The target was a CENP-V/GFA domain-containing protein from Mesorhizobium, with the sequence: MALSGHCMCGAVTWTYSGVIIRNLVCHCADCQRATSSPFTAFLGLRPDDLSWAGDIRHYESSTDTFRGFCPSCGTRLYFRSTRWSSEIHVHAATLTDPGDYRPDAQVFMRSRLKWLDRLPSIPTHDGFQKQPARRSGA

The starting binder was a 118-residue nanobody, with the sequence: DVQLVESGGGLVQPGGSLRLSCVASGFLISGSDMGWVRQAPGKGLEWVSEINYRGETEYADSVKGRFAISRDNAKNTLYLQMNRLKPEDTAVYYCARGEELIFLHGYAGQGTQVTVSS

A model of the two together, with the target as the first chain:
């Protein structure tokens, strides 16, 4: 079953024909800073089965370790190291349907931002327009 | 230019101590998770210890109570204090930025050699 995805502006697309190696949610400080988000979700993929279209640039964040992004829109696309592994991690939010993602494990839980525990208890809105907070009880 | 340079290894008798250093450049260790891994002759990489950006630490069971990871943010340097060394601690030791640890595969690089022999 093939997977596909794209950056925000559509200039970069990808397709994948292999099996998923592992799906990791990463809480490490570097992933938080790289994505400006509390964590990121990765598809662990085989590079040989992954095809890219469009211009991708990268930042070498550690020796032989690269974080790829779309230079037009800034979307973070991949995280790969040739020093340690040939496995490539593609940001799951770039999937054509990110709702299809199924995580296998979470890593760097010691660095997980503790305020994430409060998210279920803070007010929610179904859309952008503000709505009254749900009233307690009947 | 991101670089990690390990030092402080050497030959030591069983029961001895060594302190390894890892000087980082090109990024701030204060904003990263950092760790130590080791590779014994003929074996794969073994995770040894980790310190997160808040200073919380974790250790492999084989070294817990004997090794202590620490850092000096002002010097951008990570340390591994190794006490009560055993022959099975003999390995090349590498420091790694936390992001690299998820890839735990063989590494061909400098590292610092620690040899524990009677």
């Amino acid at each position: 079953m093939a997977l596909s995805g794209h950056c925000m502006c559509g200039a970069v697309t990808w397709t994948y024909s292999g099996v998923i190696i592992r799906n990791l949610v990463c809480h490490c400080a570097d992933c938080q800073r790289a994505t400006s988000s509390p964590f990121t979700a990765f598809l662990g993929l085989r590079p040989d089965d992954l095809s890219w279209a469009g211009d991708i640039r990268h930042y070498e964040s550690s020796t032989d370790t690269f974080r790829g992004f779309c230079p037009s829109c800034g979307t973070r696309l991949y995280f790969r190291s040739t020093r340690w592994s040939s496995e490539i991690h593609v940001h799951a939010a770039t999937l054509t349907d990110p709702g299809d993602y199924r995580p296998d494990a979470q890593v760097f839980m010691r660095s997980r931002l503790k305020w994430l525990d409060r998210l279920p208890s803070i007010p929610t809105h179904d859309g952008f327009q503000k709505q009254p907070a749900r009233r307690s009880g009947a | 230019d991101v670089q990690l340079v390990e030092s402080g290894g050497g030959l030591v008798q069983p029961g001895g101590s060594l302190r390894l250093s890892c000087v980082a450049s090109g990024f701030l260790i204060s904003g990263s998770d950092m760790g130590w891994v080791r590779q014994a002759p003929g074996k794969g990489l073994e995770w040894v210890s980790e310190i997160n950006y808040r200073g919380e630490t974790e250790y492999a069971d084989s070294v817990k109570g004997r090794f202590a990871i620490s850092r000096d943010n002002a010097k951008n340097t990570l340390y591994l204090q190794m006490n009560r060394l055993k022959p099975e601690d003999t390995a090349v030791y590498y420091c790694a930025r936390g992001e690299e640890l998820i890839f735990l595969h063989g590494y061909a690089g400098q590292g610092t050699q620690v040899t524990v022999s009677s």

The site on the target comprised a stretch from Cys26 to Arg33, strand residues including Phe42, Phe79 and His89, a loop from Arg83 to Glu87, and a segment from Val107 to Lys114. Numbering is sequential along each chain and follows no antibody scheme. Every structure and binding outcome described here was computed, not measured. Each round mutated the current lead, initially the starting nanobody, and was compared with it.

In round 1, following mutation of tyrosine 107 to glutamate, predicted binding was essentially unaltered. The tyrosine, at the end of the binder's CDR3 loop, had hydrogen-bonded to target Arg83 and rested against Arg83 and Trp84. The glutamate made a backbone hydrogen bond with Trp84 instead. New framework contacts, including a salt bridge from binder Glu6 to target Arg83, may have compensated.

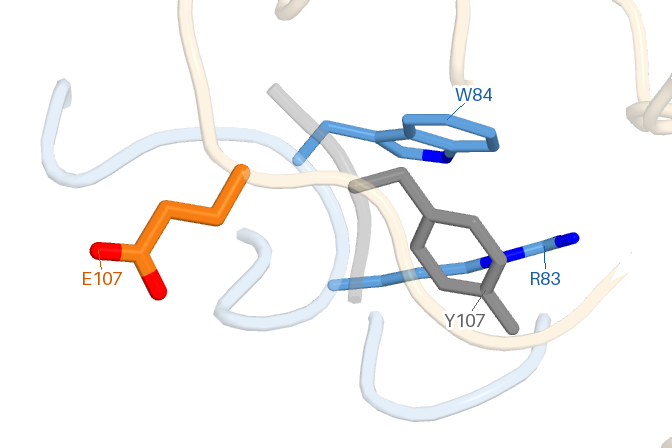
Tyrosine 107 to glutamate near target Arg83 and Trp84, with the old binder overlaid on the new pose (old side chain gray, new orange, target blue). The close-ups each come from a single predicted structure, whose polar contacts are dashed; some don't hold up in repeat predictions, and the text doesn't count them.

Round 2 gave reason to expect that mutating tyrosine 107 to aspartate made binding neither stronger nor weaker. The shorter acid scarcely reached target Arg83 and Trp84, but binder Glu6 again paired with Arg83, and binder Gly106 bonded to the backbone of Trp84. The aromatic ring seemed dispensable, although the lead retained it.

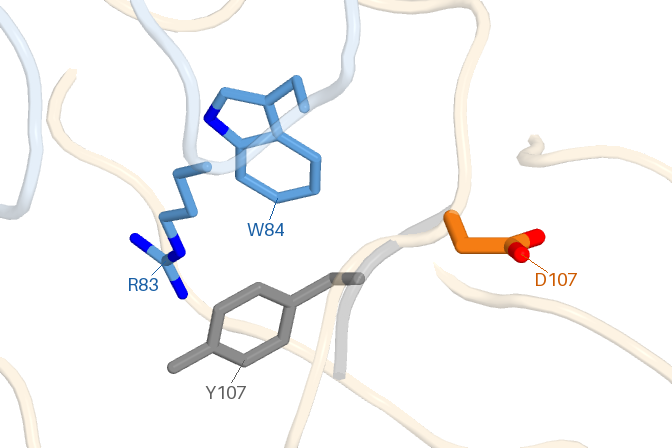
Tyrosine 107 to aspartate, with target Arg83 and Trp84.

In the round 3 model, mutating glycine 31 to isoleucine and aspartate 33 to arginine appeared to leave the nanobody far worse at binding. Asp33, in CDR1, had lain against target Cys28 and hydrogen-bonded to Ser111 and the backbone of Ala29. A long cation would be ill suited to accepting those bonds, but the mutant could not be placed reliably and neither mutation was isolated.

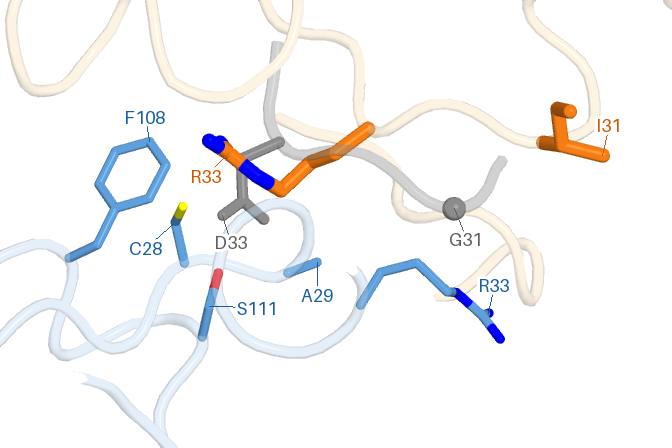
Glycine 31 to isoleucine and aspartate 33 to arginine, with target Cys28, Ala29, Arg33 and Ser111.

In round 4, the complex bearing aspartate 33 to glutamate and phenylalanine 103 to proline was predicted to be about as tight as the current lead's. Glutamate preserved the hydrogen bonds to target Ala29 and Ser111. Proline, in CDR3, gave up the ring's contacts with target Phe79, Trp84 and His89, while binder Glu99 gained a hydrogen bond to that histidine. Neither mutation was kept.

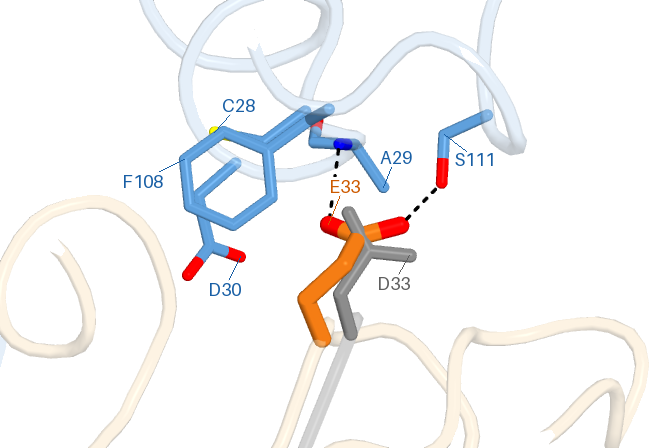
Aspartate 33 to glutamate, with target Cys28, Ala29, Phe108 and Ser111.

With aspartate 33 mutated to valine in round 5, the binder was predicted to grip the target far less well. No dependable arrangement of the complex emerged. This single mutation implicated position 33 directly, probably because valine's side chain cannot hydrogen-bond to target Ala29 or Ser111.

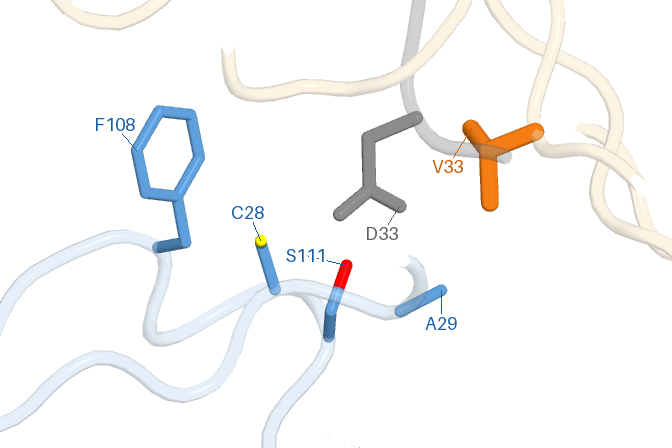
Aspartate 33 to valine, with target Cys28, Ala29 and Ser111.

In round 6, the computed change in binding for aspartate 33 to tyrosine plus glycine 106 to histidine was a large decrease. Binder Gly106 had only grazed target Trp84, and the mutant's placement was uncertain. Loss of the carboxylate at position 33 was again a plausible cause, though the histidine may have contributed.

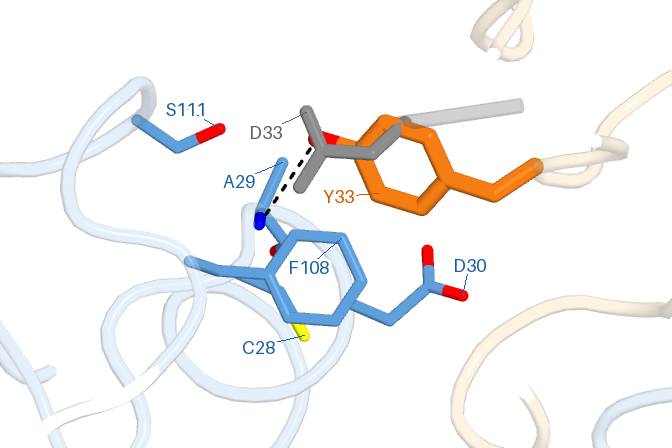
Aspartate 33 to tyrosine, with target Cys28, Ala29, Asp30 and Ser111.

Following mutation of glutamate 99 to glutamine and leucine 101 to tyrosine in round 7, predicted binding was reduced. In CDR3, Glu99 had formed a salt bridge with target Arg67 and hydrogen bonds to Ser61 and Ser62, while binder Leu101 had leaned on target Phe108. Without a trustworthy structure, the effects of lost charge and added bulk could not be separated.

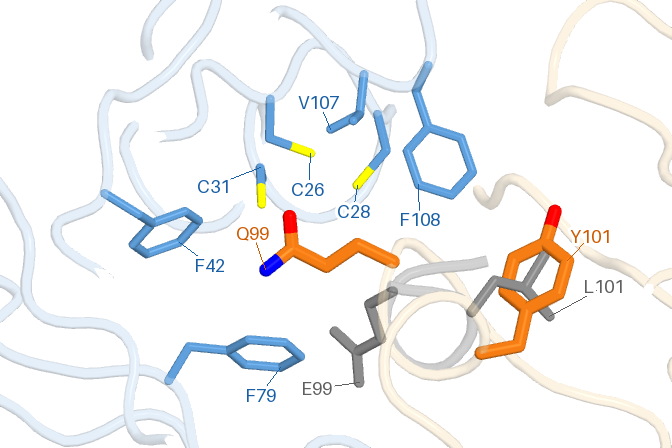
Glutamate 99 to glutamine and leucine 101 to tyrosine, with target Phe42, Phe79 and Phe108.

From round 8, mutating glycine 98 to isoleucine was expected neither to strengthen nor to weaken binding. The new CDR3 side chain met target Phe108, but binder Leu101 lost its own contact with that ring, and contacts with target Cys28 and Arg22 also lapsed. The gain and the losses apparently cancelled.

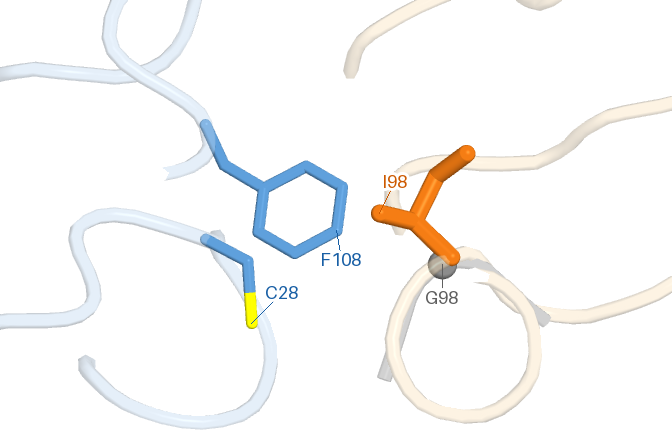
Glycine 98 to isoleucine, with target Cys28 and Phe108.

As modelled in round 9, mutating phenylalanine 103 to glutamate left the nanobody no better or worse at binding. Broad aromatic packing gave way to a salt bridge with target Arg22 and a hydrogen bond to Ser85, though the acid also lay near the target's negatively charged Glu87. Polar contacts seemed able to substitute here, and the lead stayed unchanged.

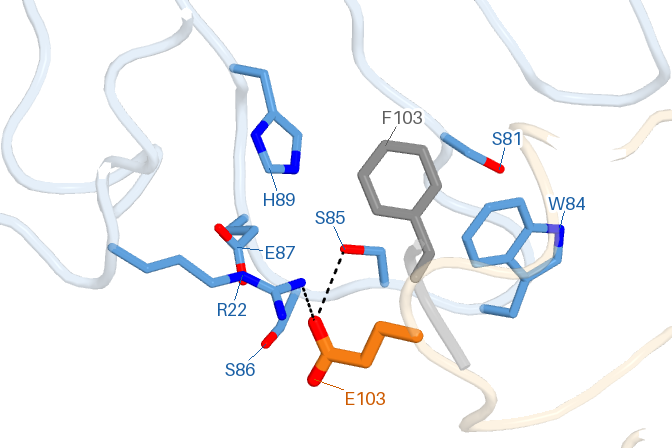
Phenylalanine 103 to glutamate, with target Arg22, Trp84, Ser85 and Glu87.

The round 10 complex, bearing glycine 26 to glutamine, was computed to be about as tight as the current lead's. The glycine, at the start of CDR1, had only brushed target Tyr59, and the glutamine found no consistent partner, suggesting a position too peripheral to matter.

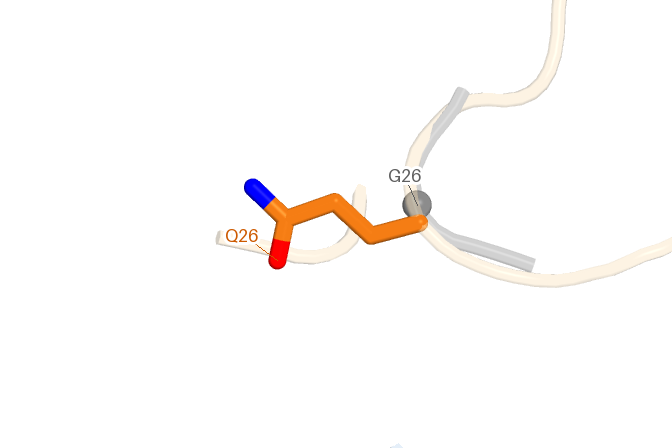
Glycine 26 to glutamine, with no target residue near enough to be drawn.

With histidine 105 mutated to glutamate in round 11, the binder was predicted to grip the target better, and it became the current lead. Both side chains only skimmed the target loop around Trp84. Elsewhere in CDR3, Glu99 left the like charge of target Asp30, lost a hydrogen bond to Ser61 and met Phe42, while binder Glu100 gained a hydrogen bond to target Ser62. Relief of repulsion may have helped, but it had also occurred in round 4 without net benefit, so the contacts did not fully explain the result.

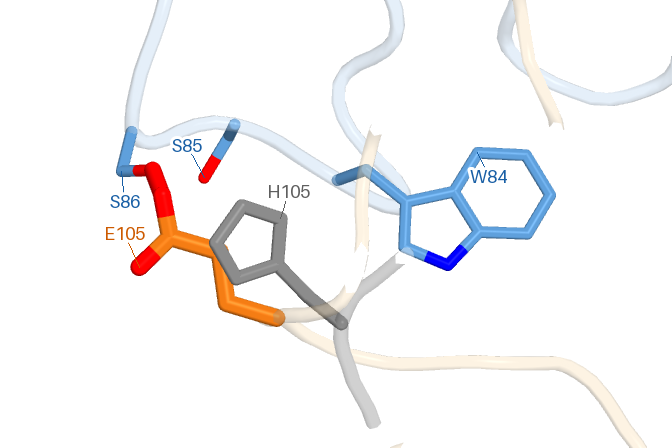
Histidine 105 to glutamate, with target Trp84, Ser85 and Ser86.

In round 12, the computed change in binding for glutamate 99 to tyrosine was an increase, and the mutation was carried forward. In the current lead, Glu99 had touched target Phe42 and Phe79 and hydrogen-bonded to His89. Tyrosine kept these interactions and also nestled against target Cys26, Cys31, His89 and Val107. This largely nonpolar pocket probably suited a ring better than a charge, while the hydroxyl could still satisfy the histidine.

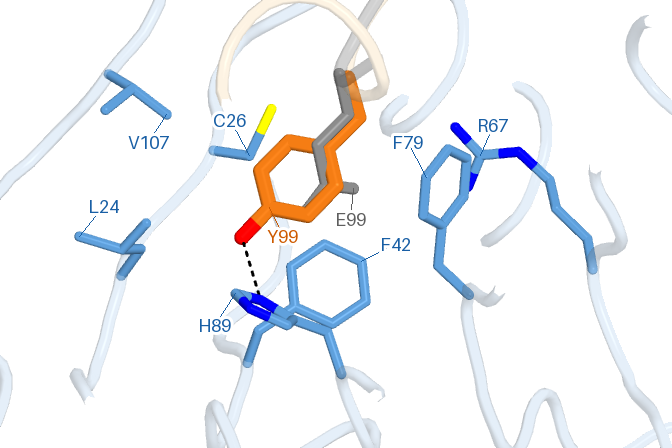
Glutamate 99 to tyrosine, with target Cys26, Phe42, Phe79, His89 and Val107.

Following mutation of glycine 31 to glutamate and glutamate 58 to aspartate in round 13, predicted binding was enhanced, and both mutations entered the lead. Where glycine had made little contact, binder Glu31 formed a salt bridge with target Arg33. Binder Asp58, at the end of CDR2, retained the salt bridge with target Arg110 and also packed against it. The new charge pair was an attractive explanation, but neither mutation was tested alone.

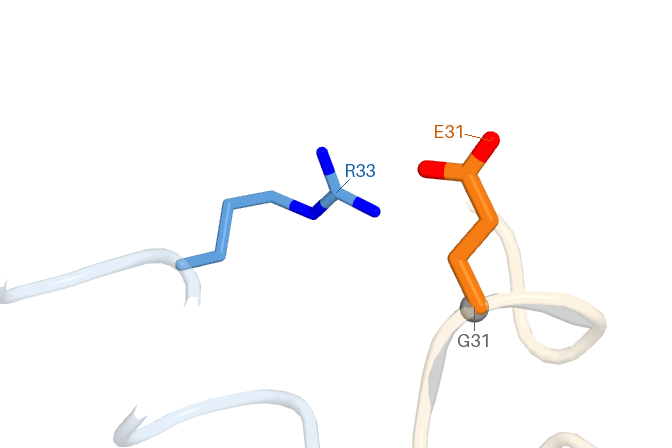
Glycine 31 to glutamate, with target Arg33.

Round 14 gave reason to expect that aspartate 33 to leucine with glycine 106 to glutamine made binding much weaker. Leucine still contacted target Cys28 and Phe108 but lacked the hydrogen bonds to Ala29 and Ser111, and binder Asn52 lost its bond to the backbone of target Arg110. Binder position 106 remained marginal. Although two residues changed, the result agreed with round 5 in suggesting that packing could not replace the carboxylate's bonds.

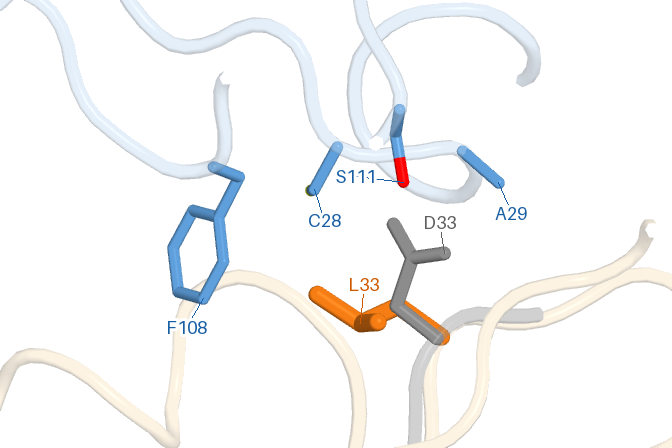
Aspartate 33 to leucine, with target Cys28, Ala29, Phe108 and Ser111.

In the round 15 model, glutamate 56 to aspartate with phenylalanine 103 to valine appeared to leave binding much as it was. The shorter CDR2 acid almost lost touch with target Arg110. Valine lay against target Arg22, Ser85 and Glu87, while binder Leu104 took up contact with target Trp84, perhaps covering for the missing ring. Neither mutation was retained.

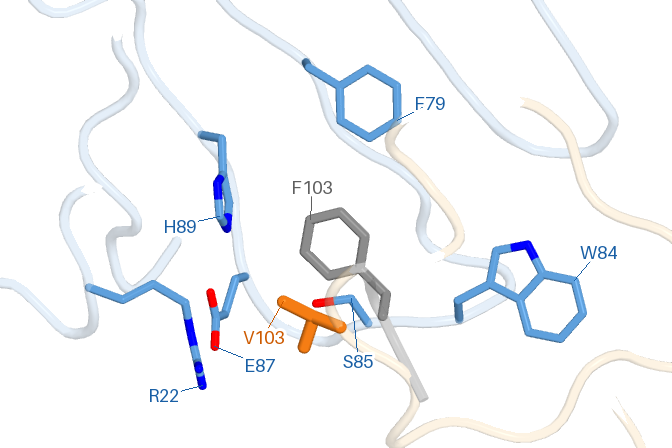
Phenylalanine 103 to valine, with target Arg22, Trp84, Ser85 and Glu87.

In round 16, the complex bearing isoleucine 102 to leucine was predicted to be looser than the current lead's. Both isomers sat against target Val107 and Phe108, so the contacts did not explain the loss. Isoleucine's branching near the backbone may have better supported the shape of CDR3.

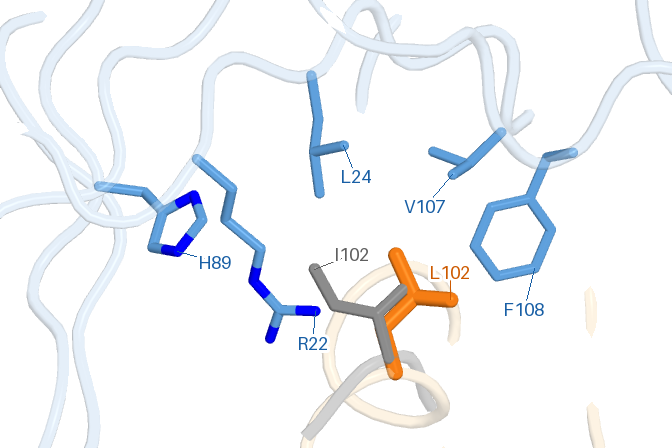
Isoleucine 102 to leucine, with target His89, Val107 and Phe108.

With tyrosine 99 mutated to glutamine and glutamate 100 to isoleucine in round 17, the binder's predicted grip was far weaker. Glutamine kept the hydrogen bond to target His89 but no longer reached Cys26, Cys31 or Val107. Isoleucine maintained packing with target Phe79 and Trp84 but forfeited the salt bridge to Arg83 and the hydrogen bond to Ser62. Either mutation, or both, could have been responsible.

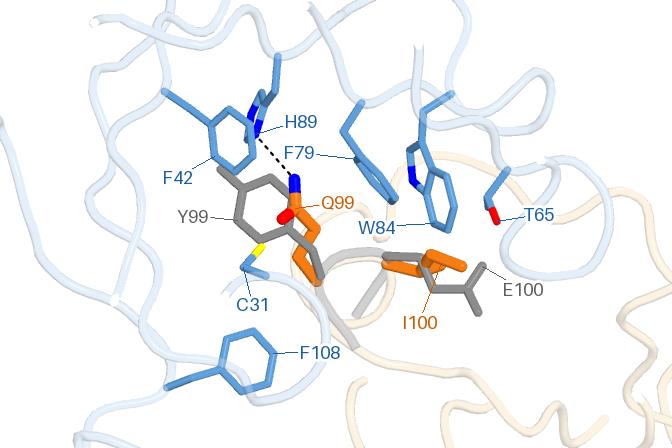
Tyrosine 99 to glutamine and glutamate 100 to isoleucine, with target Phe42, Phe79, Trp84 and His89.

The best design was the lead from round 13, which combined histidine 105 to glutamate, glutamate 99 to tyrosine, glycine 31 to glutamate and glutamate 58 to aspartate. It was predicted to bind far better than the starting nanobody, with moderate confidence in the modelled interface.

Its sequence was: DVQLVESGGGLVQPGGSLRLSCVASGFLISESDMGWVRQAPGKGLEWVSEINYRGETDYADSVKGRFAISRDNAKNTLYLQMNRLKPEDTAVYYCARGYELIFLEGYAGQGTQVTVSS

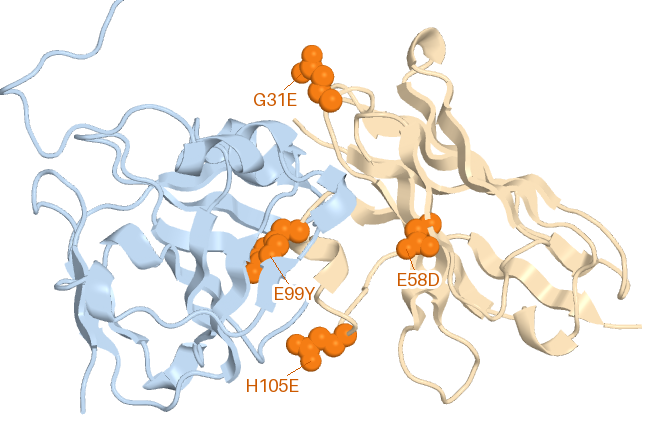
The whole final complex, with the target pale blue, the binder pale orange and side chains differing from the start as orange spheres.

Overall, the predictions favored an acid at binder position 33, able to hydrogen-bond to target Ala29 and Ser111, and a tyrosine at binder position 99, filling the pocket around target Phe42, Phe79 and His89. They preferred isoleucine at binder position 102, against target Val107 and Phe108. They also favored binder Glu105, which in the final model contacted target Trp84 and hydrogen-bonded to Ser86. Around these residues, binder Glu31, Asp58 and Glu100 paired with target Arg33, Arg110 and Arg83, respectively, although their individual contributions were not isolated.

Binder positions 26, 98, 103 and 107 tolerated the replacements tried without predicted gain. The predictions argued against hydrophobic, aromatic or basic residues at position 33, against leucine at 102, and against glutamine at 99 combined with either tyrosine at 101 or isoleucine at 100.